Side-chain changes in an antibody against a bacterial cupin domain

Our target is an (S)-ureidoglycine aminohydrolase cupin domain-containing protein from a Gammaproteobacteria bacterium, with this sequence: MVNNTGFLKTTVNANEYEPFMIGDKQAGEVHWLGTTNSSDLPTFSGLWRCEPMKFDYEFPGDEYIHVLEGSLLIETETENYNLNKGDVVLFHKGIKSVWTIKSSFKKFFVIDNC

Our starting binder is an antibody Fv: VH: QVQLQESGPGLVKPSETLSLTCTVSGFLQRMDGYHWVRQAPGKGLEWLGVIMIGIKPKYNTPFTSRLTISVDTSKNQFSLKLSSVTAADTAVYYCARVDMDGWQHWGQGTLVTVSS VL: EIVLTQSPDFQSVTPKEKVTITCRASQSVSDNLHWYQQKPDQSPKLLIKHASTLQSGIPSRFSGSGSGTDFTLTINSLEAEDAATYYCQQTNSKPYTFGQGTKLEIK

Co-folded model of the target and the binder:
Amino acid sequence: MVNNTGFLKTTVNANEYEPFMIGDKQAGEVHWLGTTNSSDLPTFSGLWRCEPMKFDYEFPGDEYIHVLEGSLLIETETENYNLNKGDVVLFHKGIKSVWTIKSSFKKFFVIDNC
Amino acid sequence: QVQLQESGPGLVKPSETLSLTCTVSGFLQRMDGYHWVRQAPGKGLEWLGVIMIGIKPKYNTPFTSRLTISVDTSKNQFSLKLSSVTAADTAVYYCARVDMDGWQHWGQGTLVTVSS
Amino acid sequence: EIVLTQSPDFQSVTPKEKVTITCRASQSVSDNLHWYQQKPDQSPKLLIKHASTLQSGIPSRFSGSGSGTDFTLTINSLEAEDAATYYCQQTNSKPYTFGQGTKLEIK
């Protein structure tokens, strides 16, 4: 049921992950909290984890990230961002980037206006 | 490579329900859109609707009363049902998966003829 | 809904010549306009996405330009294999719509 209202809950210790694919390449694993549609464009939220690797990522929506574990380098056309546990950041839709996962990484994310 | 394949009856009688299934290689991705597009013989392309996992489907306006698009994640399939068909619904029906790279994954299409 | 009007509907062209196909949207679609090639009995093939970005694997003789309401697909130095029907599509807002198509034939 896509239009649940009221209450959705998960925990940062969730164990149920599925592959996250960018094209035909796996880029980590995702545990979805939910998908909502408060506008004409969907919002996705959940937990994402990834072992060390490097991949290209163009932000499909405005993405809020709270780093729960590990370290991540995000390179963009304008600047490079080192993200570590505890960081909370926002990247806007359309930014082209290269992600380098430095250590076993986990984040909470919300991708809005997707 | 992602592959999509339409399946279902090629002949449907007027007033009955047209039913098609699209099977996707691998599993369905939550952030991808799963679309149906049709093309009447000798005519252009017509978008029918889209479904995304966890979101109610969206339909093209003329079809809102007759069209149901659904998804079955356990079978990696999404489906189309079009009720009360007439000869005007005769077309090649395409399924498509739209991901971050856009509209590059289409099925081969399947012709459905509505005839007595 | 957004209506896309292509021009011309039909064009017979000589190999090696430049071909221009236009697509006019009834309201702004920003750069959310895409071009497809379709040969008989085949599914549509994406050529250009977001007005001007060439899809991977598509020959460089294809290019796209425009934004807002006026868009152009250009084929520089037409090849025999380019005989097909071409469609524009907008994905700026649902319902998504296609142009009526432009059929290119080889003289």

Heavy-chain residues carry the prefix H:, light-chain residues L:, and target residues no prefix, with sequential numbering along each chain. Nothing here is measured in the laboratory; both structures and binding effects are computed predictions.

The site combines nonpolar strand residues, including F20, I22, W32, F44 and I111, with the loop prolines P42 and P60. In the starting model, CDR-H1 lays H:F27 on P19 and H:Q29 on M21, while H:R30 and H:M31 meet W32 and F44. CDR-H2 brings H:M52 and H:I55 against P42, and CDR-H3 reaches I22 and P60. We compare each variant with the parent, meaning the best design so far.

We begin in CDR-H2 with H:K56T, which is predicted to leave binding about the same. The lysine has no lasting contact with the target, and the threonine only grazes N37. Neither side chain seems to contribute much, and the starting design remains the parent.

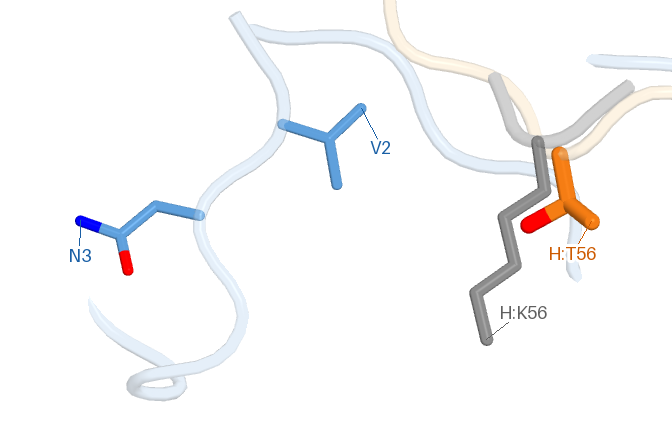
H:K56T near V2 and N3, with the old side chain in gray, the new one in orange and target residues in blue. Dashes in these pictures mark polar contacts in a single prediction; the description keeps to bonds found in a majority of the models.

Next door, H:I55Y also makes little difference to predicted binding. Isoleucine rests against V2, T35 and P42. Tyrosine gives up V2, adds T36 and F44, and hydrogen bonds to the backbone of T36 and T43. That looks like a richer interface, and the contacts alone do not explain why it brings no benefit. We keep the isoleucine.

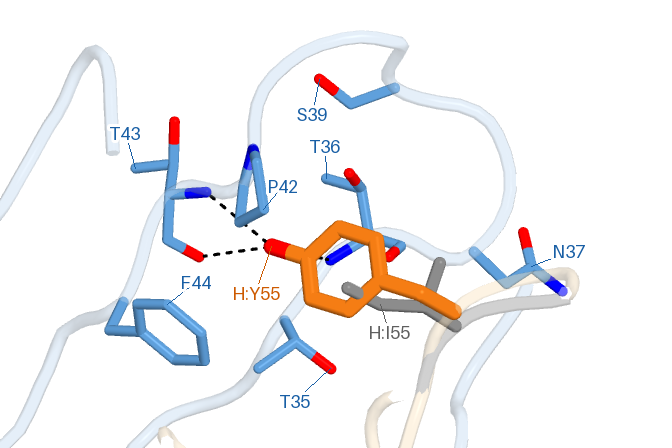
H:I55Y with T35, T36, P42, T43 and F44 of the target.

In CDR-H3, H:M100I is predicted to improve binding. Methionine touches I22 and P60; isoleucine holds on to both and also reaches F20 and Y57. Nearby, H:D99 gains a hydrogen bond to the backbone of G23, and H:H105 settles against that same glycine. A branched, less flexible side chain probably fits this nonpolar patch more snugly and helps seat the loop. This variant becomes the parent.

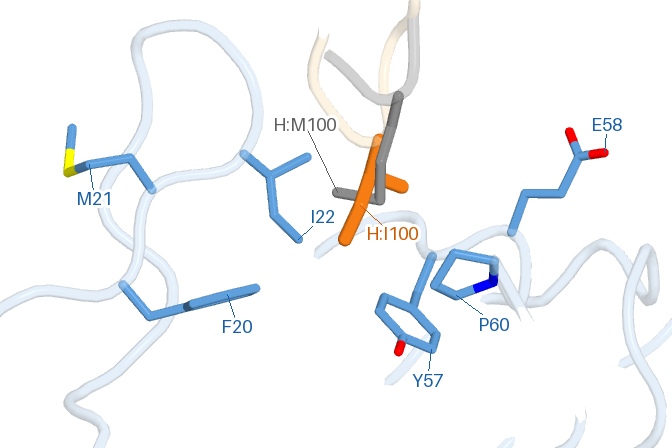
H:M100I among target residues F20, I22, Y57 and P60.

Turning to CDR-H1, H:R30W is predicted to impair binding. Arginine lies against W32 and F44 while hydrogen bonding to T35, a combination that suits its long stem and flat, polar tip. Tryptophan still meets those rings and adds F20, P60 and I111, but the bond to T35 is gone and the antibody docks differently. The added contacts belong to another, apparently poorer, arrangement, so the arginine stays.

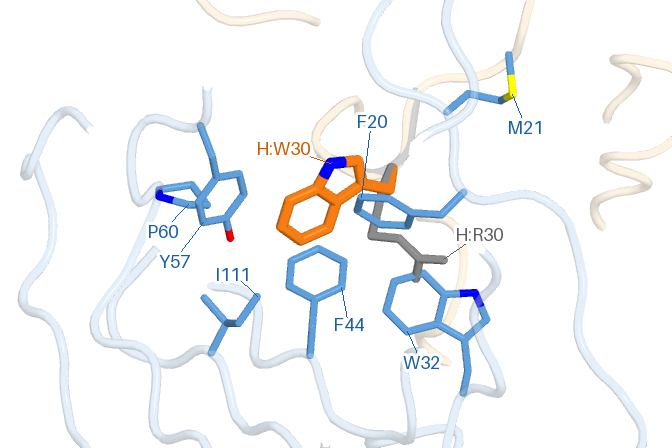
H:R30W with F20, W32, F44, P60 and I111, the parent superimposed on the variant's pose.

At the base of CDR-H3, H:R97N impairs predicted binding. The arginine only brushes M21 and G23, and the asparagine makes no stable contact. The more telling losses are elsewhere: H:F27 leaves M21, H:Q29 leaves F20, and H:H105 leaves G23. This suggests that a residue can matter by positioning its neighbours, even when it hardly meets the target itself. The change is dropped.

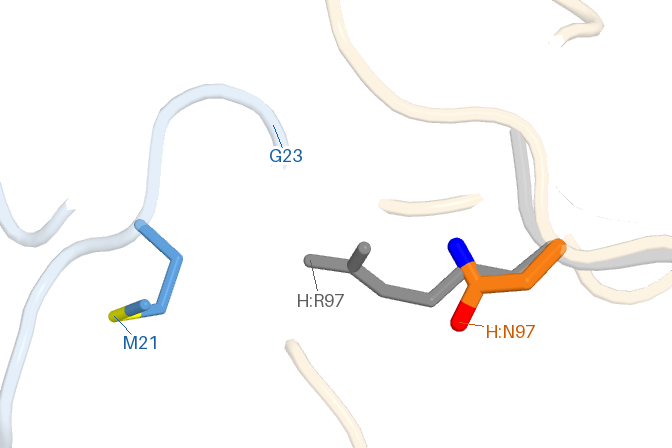
H:R97N beside target residues M21 and G23.

With H:D99N, the prediction is impaired binding. Aspartate hydrogen bonds to the backbone of G23, whereas the similarly sized asparagine merely rests against that residue. H:R97 gains a salt bridge to D24, but the backbone of H:V2 loses its hydrogen bond there, and CDR-H1 loses contacts with F20 and M21. The amide seems to give up useful interactions for too little in return, and we stay with the parent.

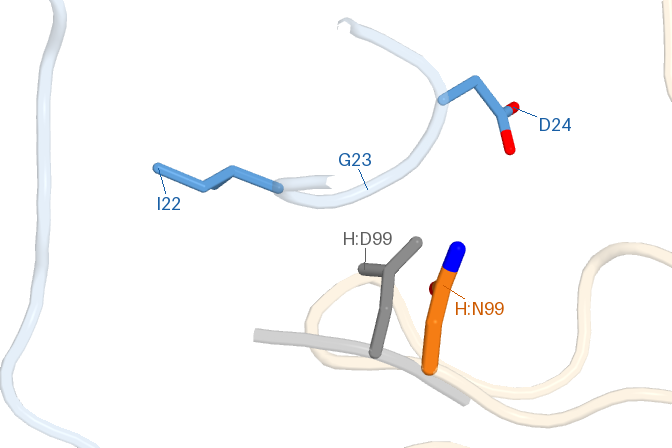
H:D99N alongside I22, G23 and D24 of the target.

H:R30F is predicted to impair binding severely. Like tryptophan, phenylalanine touches F20, W32, F44, P60 and I111, and it has no polar group to offer T35. The antibody shifts, making some new contacts while H:F27 comes off P19 and both H:Q1 and H:V2 lose their hold on D24. A ring may be drawn toward the nonpolar patch at the expense of the wider fit. We retain the arginine.

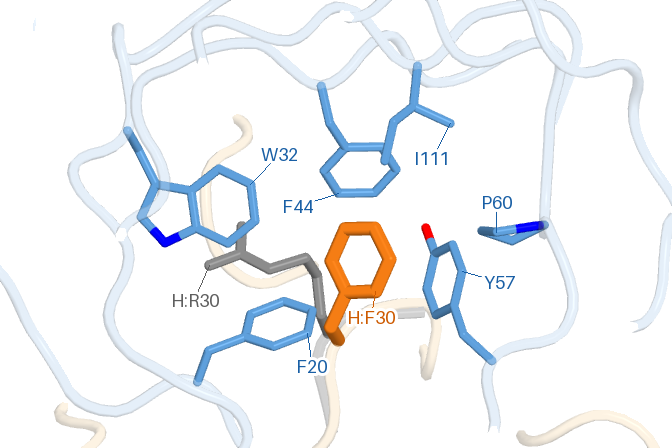
H:R30F with F20, W32, F44, P60 and I111, the parent overlaid on the variant's pose.

An aliphatic side chain at that position, H:R30L, also greatly impairs predicted binding. The model cannot place this antibody reliably, so we have no new contacts to interpret. Leucine is shorter than arginine and cannot reproduce its hydrogen bond, which suggests that nonpolar character alone is insufficient beside W32 and F44. The parent stands.

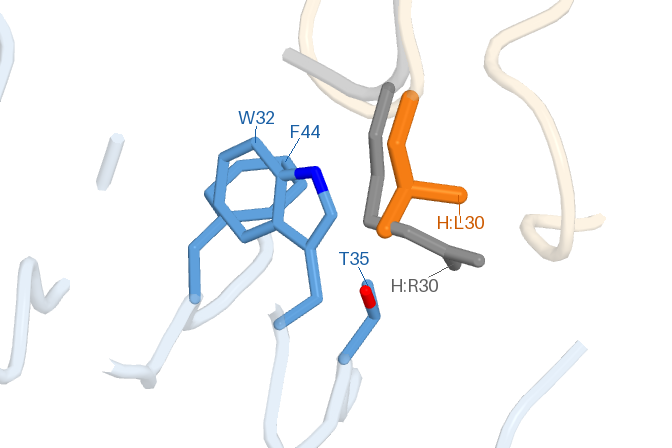
H:R30L near W32, T35 and F44, with the variant placed on the parent's pose.

For H:R30T, binding is again predicted to be strongly impaired, and the change is set aside. No dependable docking emerges here either. Threonine can form hydrogen bonds, but it is probably too short to lie along W32 and F44 and reach T35 as arginine does.

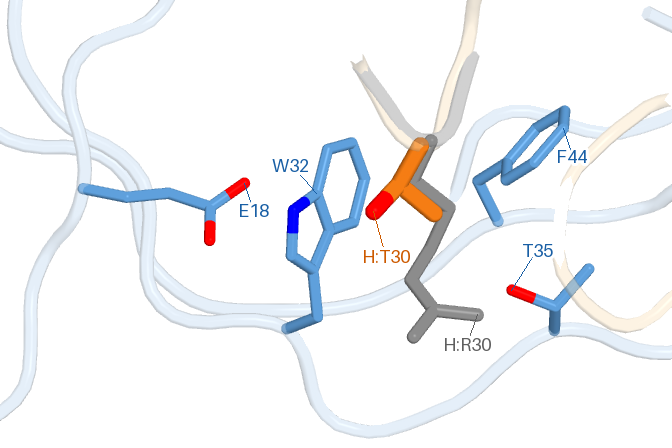
H:R30T near E18, W32, T35 and F44, with the variant aligned to the parent's pose.

One residue earlier, H:Q29L is predicted to impair binding sharply. In the parent, glutamine lies against F20 and M21 and hydrogen bonds to the backbone of M21. With leucine, the antibody's placement becomes uncertain. The nonpolar neighbours might seem to invite leucine, but an accessible strand backbone needs a polar partner, and losing that partner is a plausible cause. We keep the glutamine.

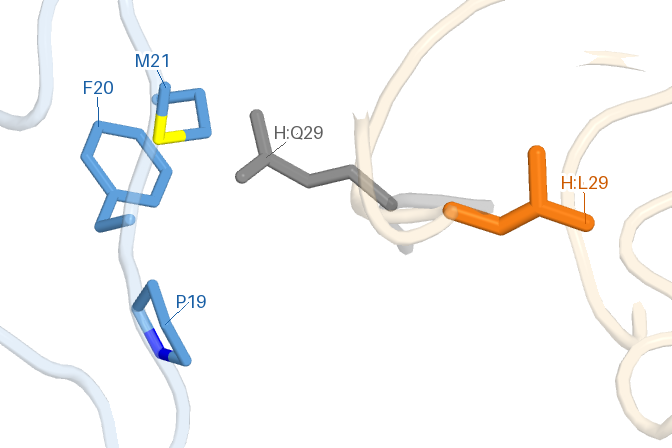
H:Q29L beside P19, F20 and M21, with the variant superimposed on the parent's pose.

Back in CDR-H2, H:G54F improves predicted binding. Glycine makes only glancing contact with V2, while phenylalanine rests on T35. The gain comes even though H:I100 loses contact with I22. A side chain here may engage surface that glycine leaves unused, or replacing glycine may steady the loop. The parent now carries H:G54F/H:M100I.

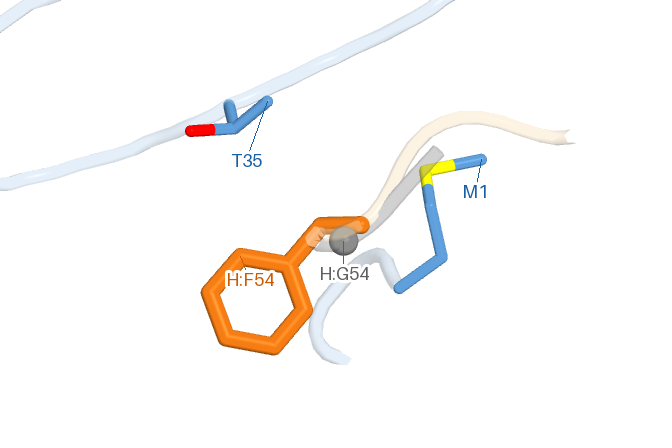
H:G54F with target residues M1 and T35.

At the same position, H:F54D is predicted to leave binding essentially unchanged. The ring's contact with T35 disappears, and aspartate instead touches M1 and hydrogen bonds to its backbone. Since such different side chains do about equally well, the advantage over glycine probably does not depend on an aromatic ring. Phenylalanine remains in the parent.

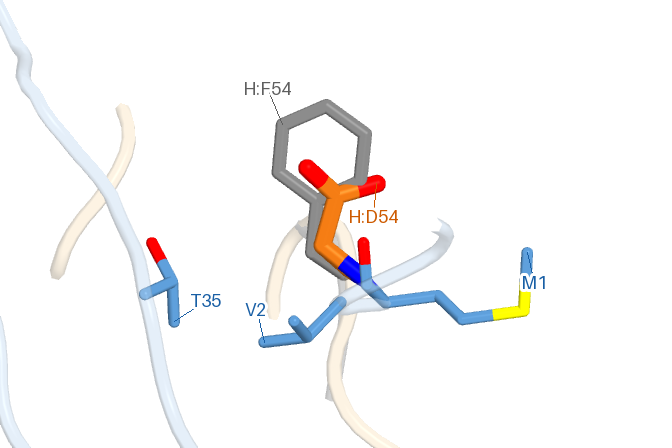
H:F54D next to M1, V2 and T35 of the target.

Swapping isomers with H:I55L has no clear effect on predicted binding. Both side chains sit against T35, N37 and P42. Around them, H:K58 gains a hydrogen bond to the backbone of D40 and H:M31 reaches P60, while H:M52 leaves F44 and H:F54 leaves T35. These adjustments may simply cancel, and the change is not carried forward.

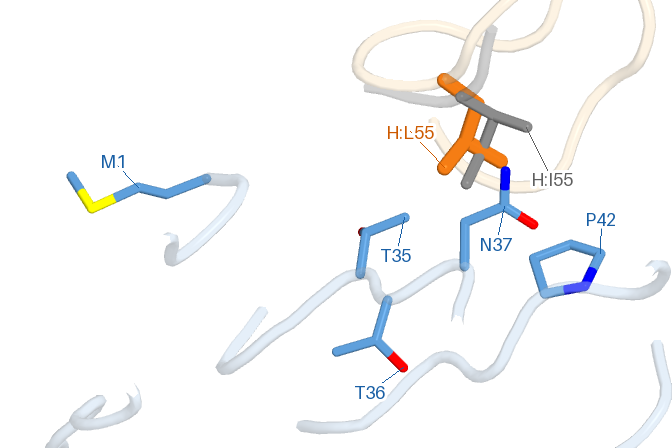
H:I55L among target residues T35, N37 and P42.

On this parent, H:R30Y is predicted to impair binding by a wide margin. The variant has no trustworthy bound arrangement. Tyrosine offers both a flat surface and a polar tip, yet its rigid ring presumably cannot follow arginine's path past W32 and F44 to T35, and it also lacks the charge. Arginine keeps its place.

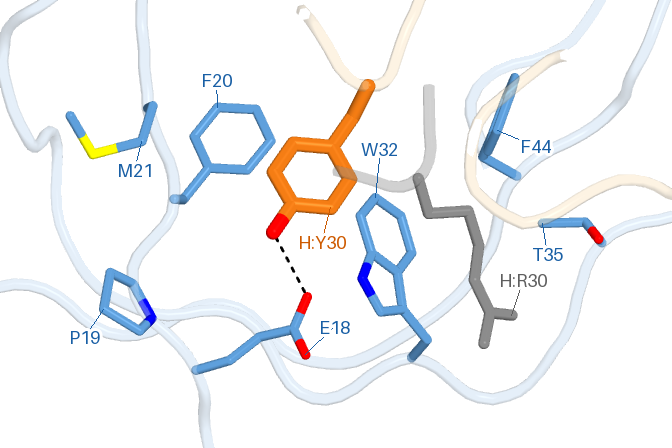
H:R30Y with surrounding target residues, including F20, W32, T35 and F44.

In CDR-H3, H:D99F is predicted to improve binding. Aspartate's hydrogen bond to G23 gives way to a ring pressed against F20, I22 and P60. The neighbours adjust: H:Q29, H:M31 and H:I100 all release F20, while H:M31 reaches P60 and H:I100 regains I22. H:K58 also bonds to the backbone of D40. Recall that asparagine loses the same bond to G23; phenylalanine appears to more than repay that loss by covering nonpolar surface. This variant becomes the parent.

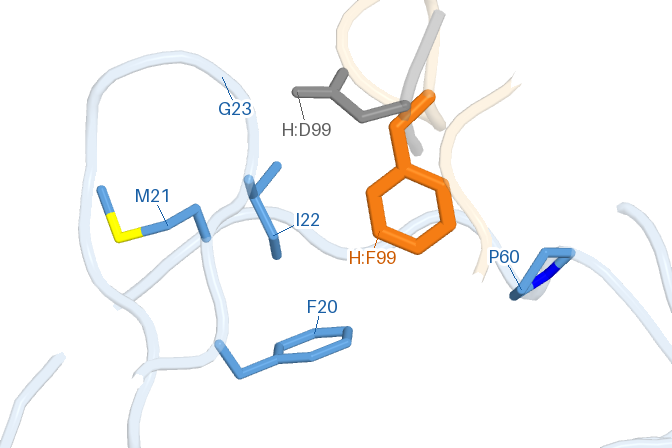
H:D99F with F20, I22, G23 and P60 of the target.

Adding a hydroxyl in CDR-H1 through H:F27Y leaves predicted binding roughly where it is. Phenylalanine leans on P19 and M21, whereas tyrosine hydrogen bonds to the backbone of P19. This looks like an even trade of nonpolar contact for a polar bond, and we keep the phenylalanine.

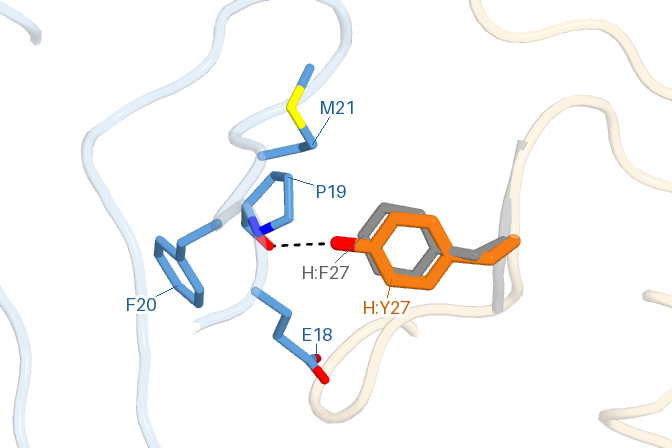
H:F27Y along target residues E18, P19, F20 and M21.

The same addition in CDR-H2, H:F54Y, is predicted neither to improve nor to impair binding appreciably. In the current parent the ring touches V2 and T35, and tyrosine does likewise. Its hydroxyl finds no evident partner, so there is little reason to expect a gain. The parent is unchanged.

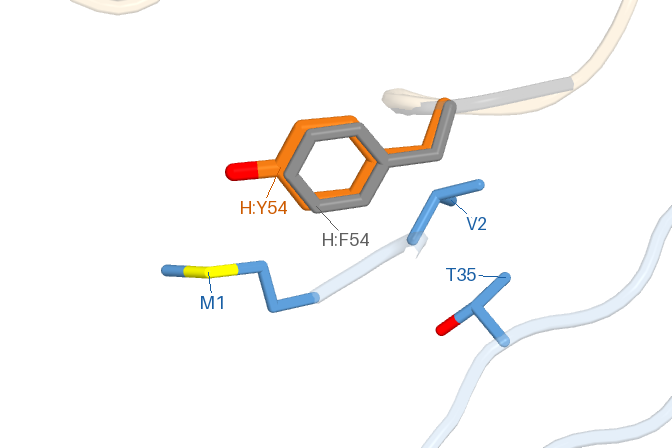
H:F54Y beside M1, V2 and T35 of the target.

The best design overall is therefore H:G54F/H:D99F/H:M100I, which is predicted to bind far better than the starting antibody. Here is its sequence: VH: QVQLQESGPGLVKPSETLSLTCTVSGFLQRMDGYHWVRQAPGKGLEWLGVIMIFIKPKYNTPFTSRLTISVDTSKNQFSLKLSSVTAADTAVYYCARVFIDGWQHWGQGTLVTVSS VL: EIVLTQSPDFQSVTPKEKVTITCRASQSVSDNLHWYQQKPDQSPKLLIKHASTLQSGIPSRFSGSGSGTDFTLTINSLEAEDAATYYCQQTNSKPYTFGQGTKLEIK

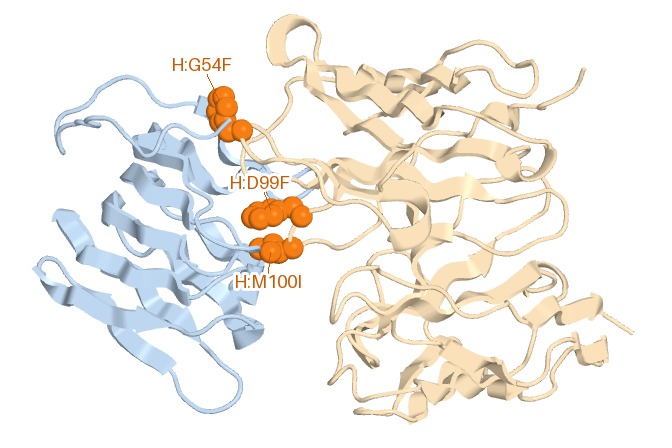
The whole complex, with the target in pale blue, the antibody in pale orange and the side chains of H:G54F/H:D99F/H:M100I as orange spheres.

So what does this target want from a binder? In CDR-H1, the predictions favor long polar side chains that combine packing with a hydrogen bond: H:R30 across W32 and F44 to T35, and H:Q29 at the backbone of M21. In CDR-H3, they favor nonpolar bulk, with aromatic H:F99 and branched H:I100 together covering F20, I22, Y57 and P60, and with H:R97 retained as a likely support.

The remaining positions we varied are more forgiving. At H:54, phenylalanine is favored over glycine, and aspartate or tyrosine serves about as well. H:27, H:55 and H:56 tolerate the alternatives tried. The final, confidently modelled interface also has H:M31 on W32, F44, P60 and I111, a salt bridge from L:D31 to K96, and a hydrogen bond from L:H50 to E58, although no variant tests their importance.

The predictions argue against aromatic or shorter replacements for H:R30, leucine at H:29, and asparagine at H:97 or H:99. They favor adding nonpolar contact from CDR-H3 while the polar anchors of CDR-H1 stay in place.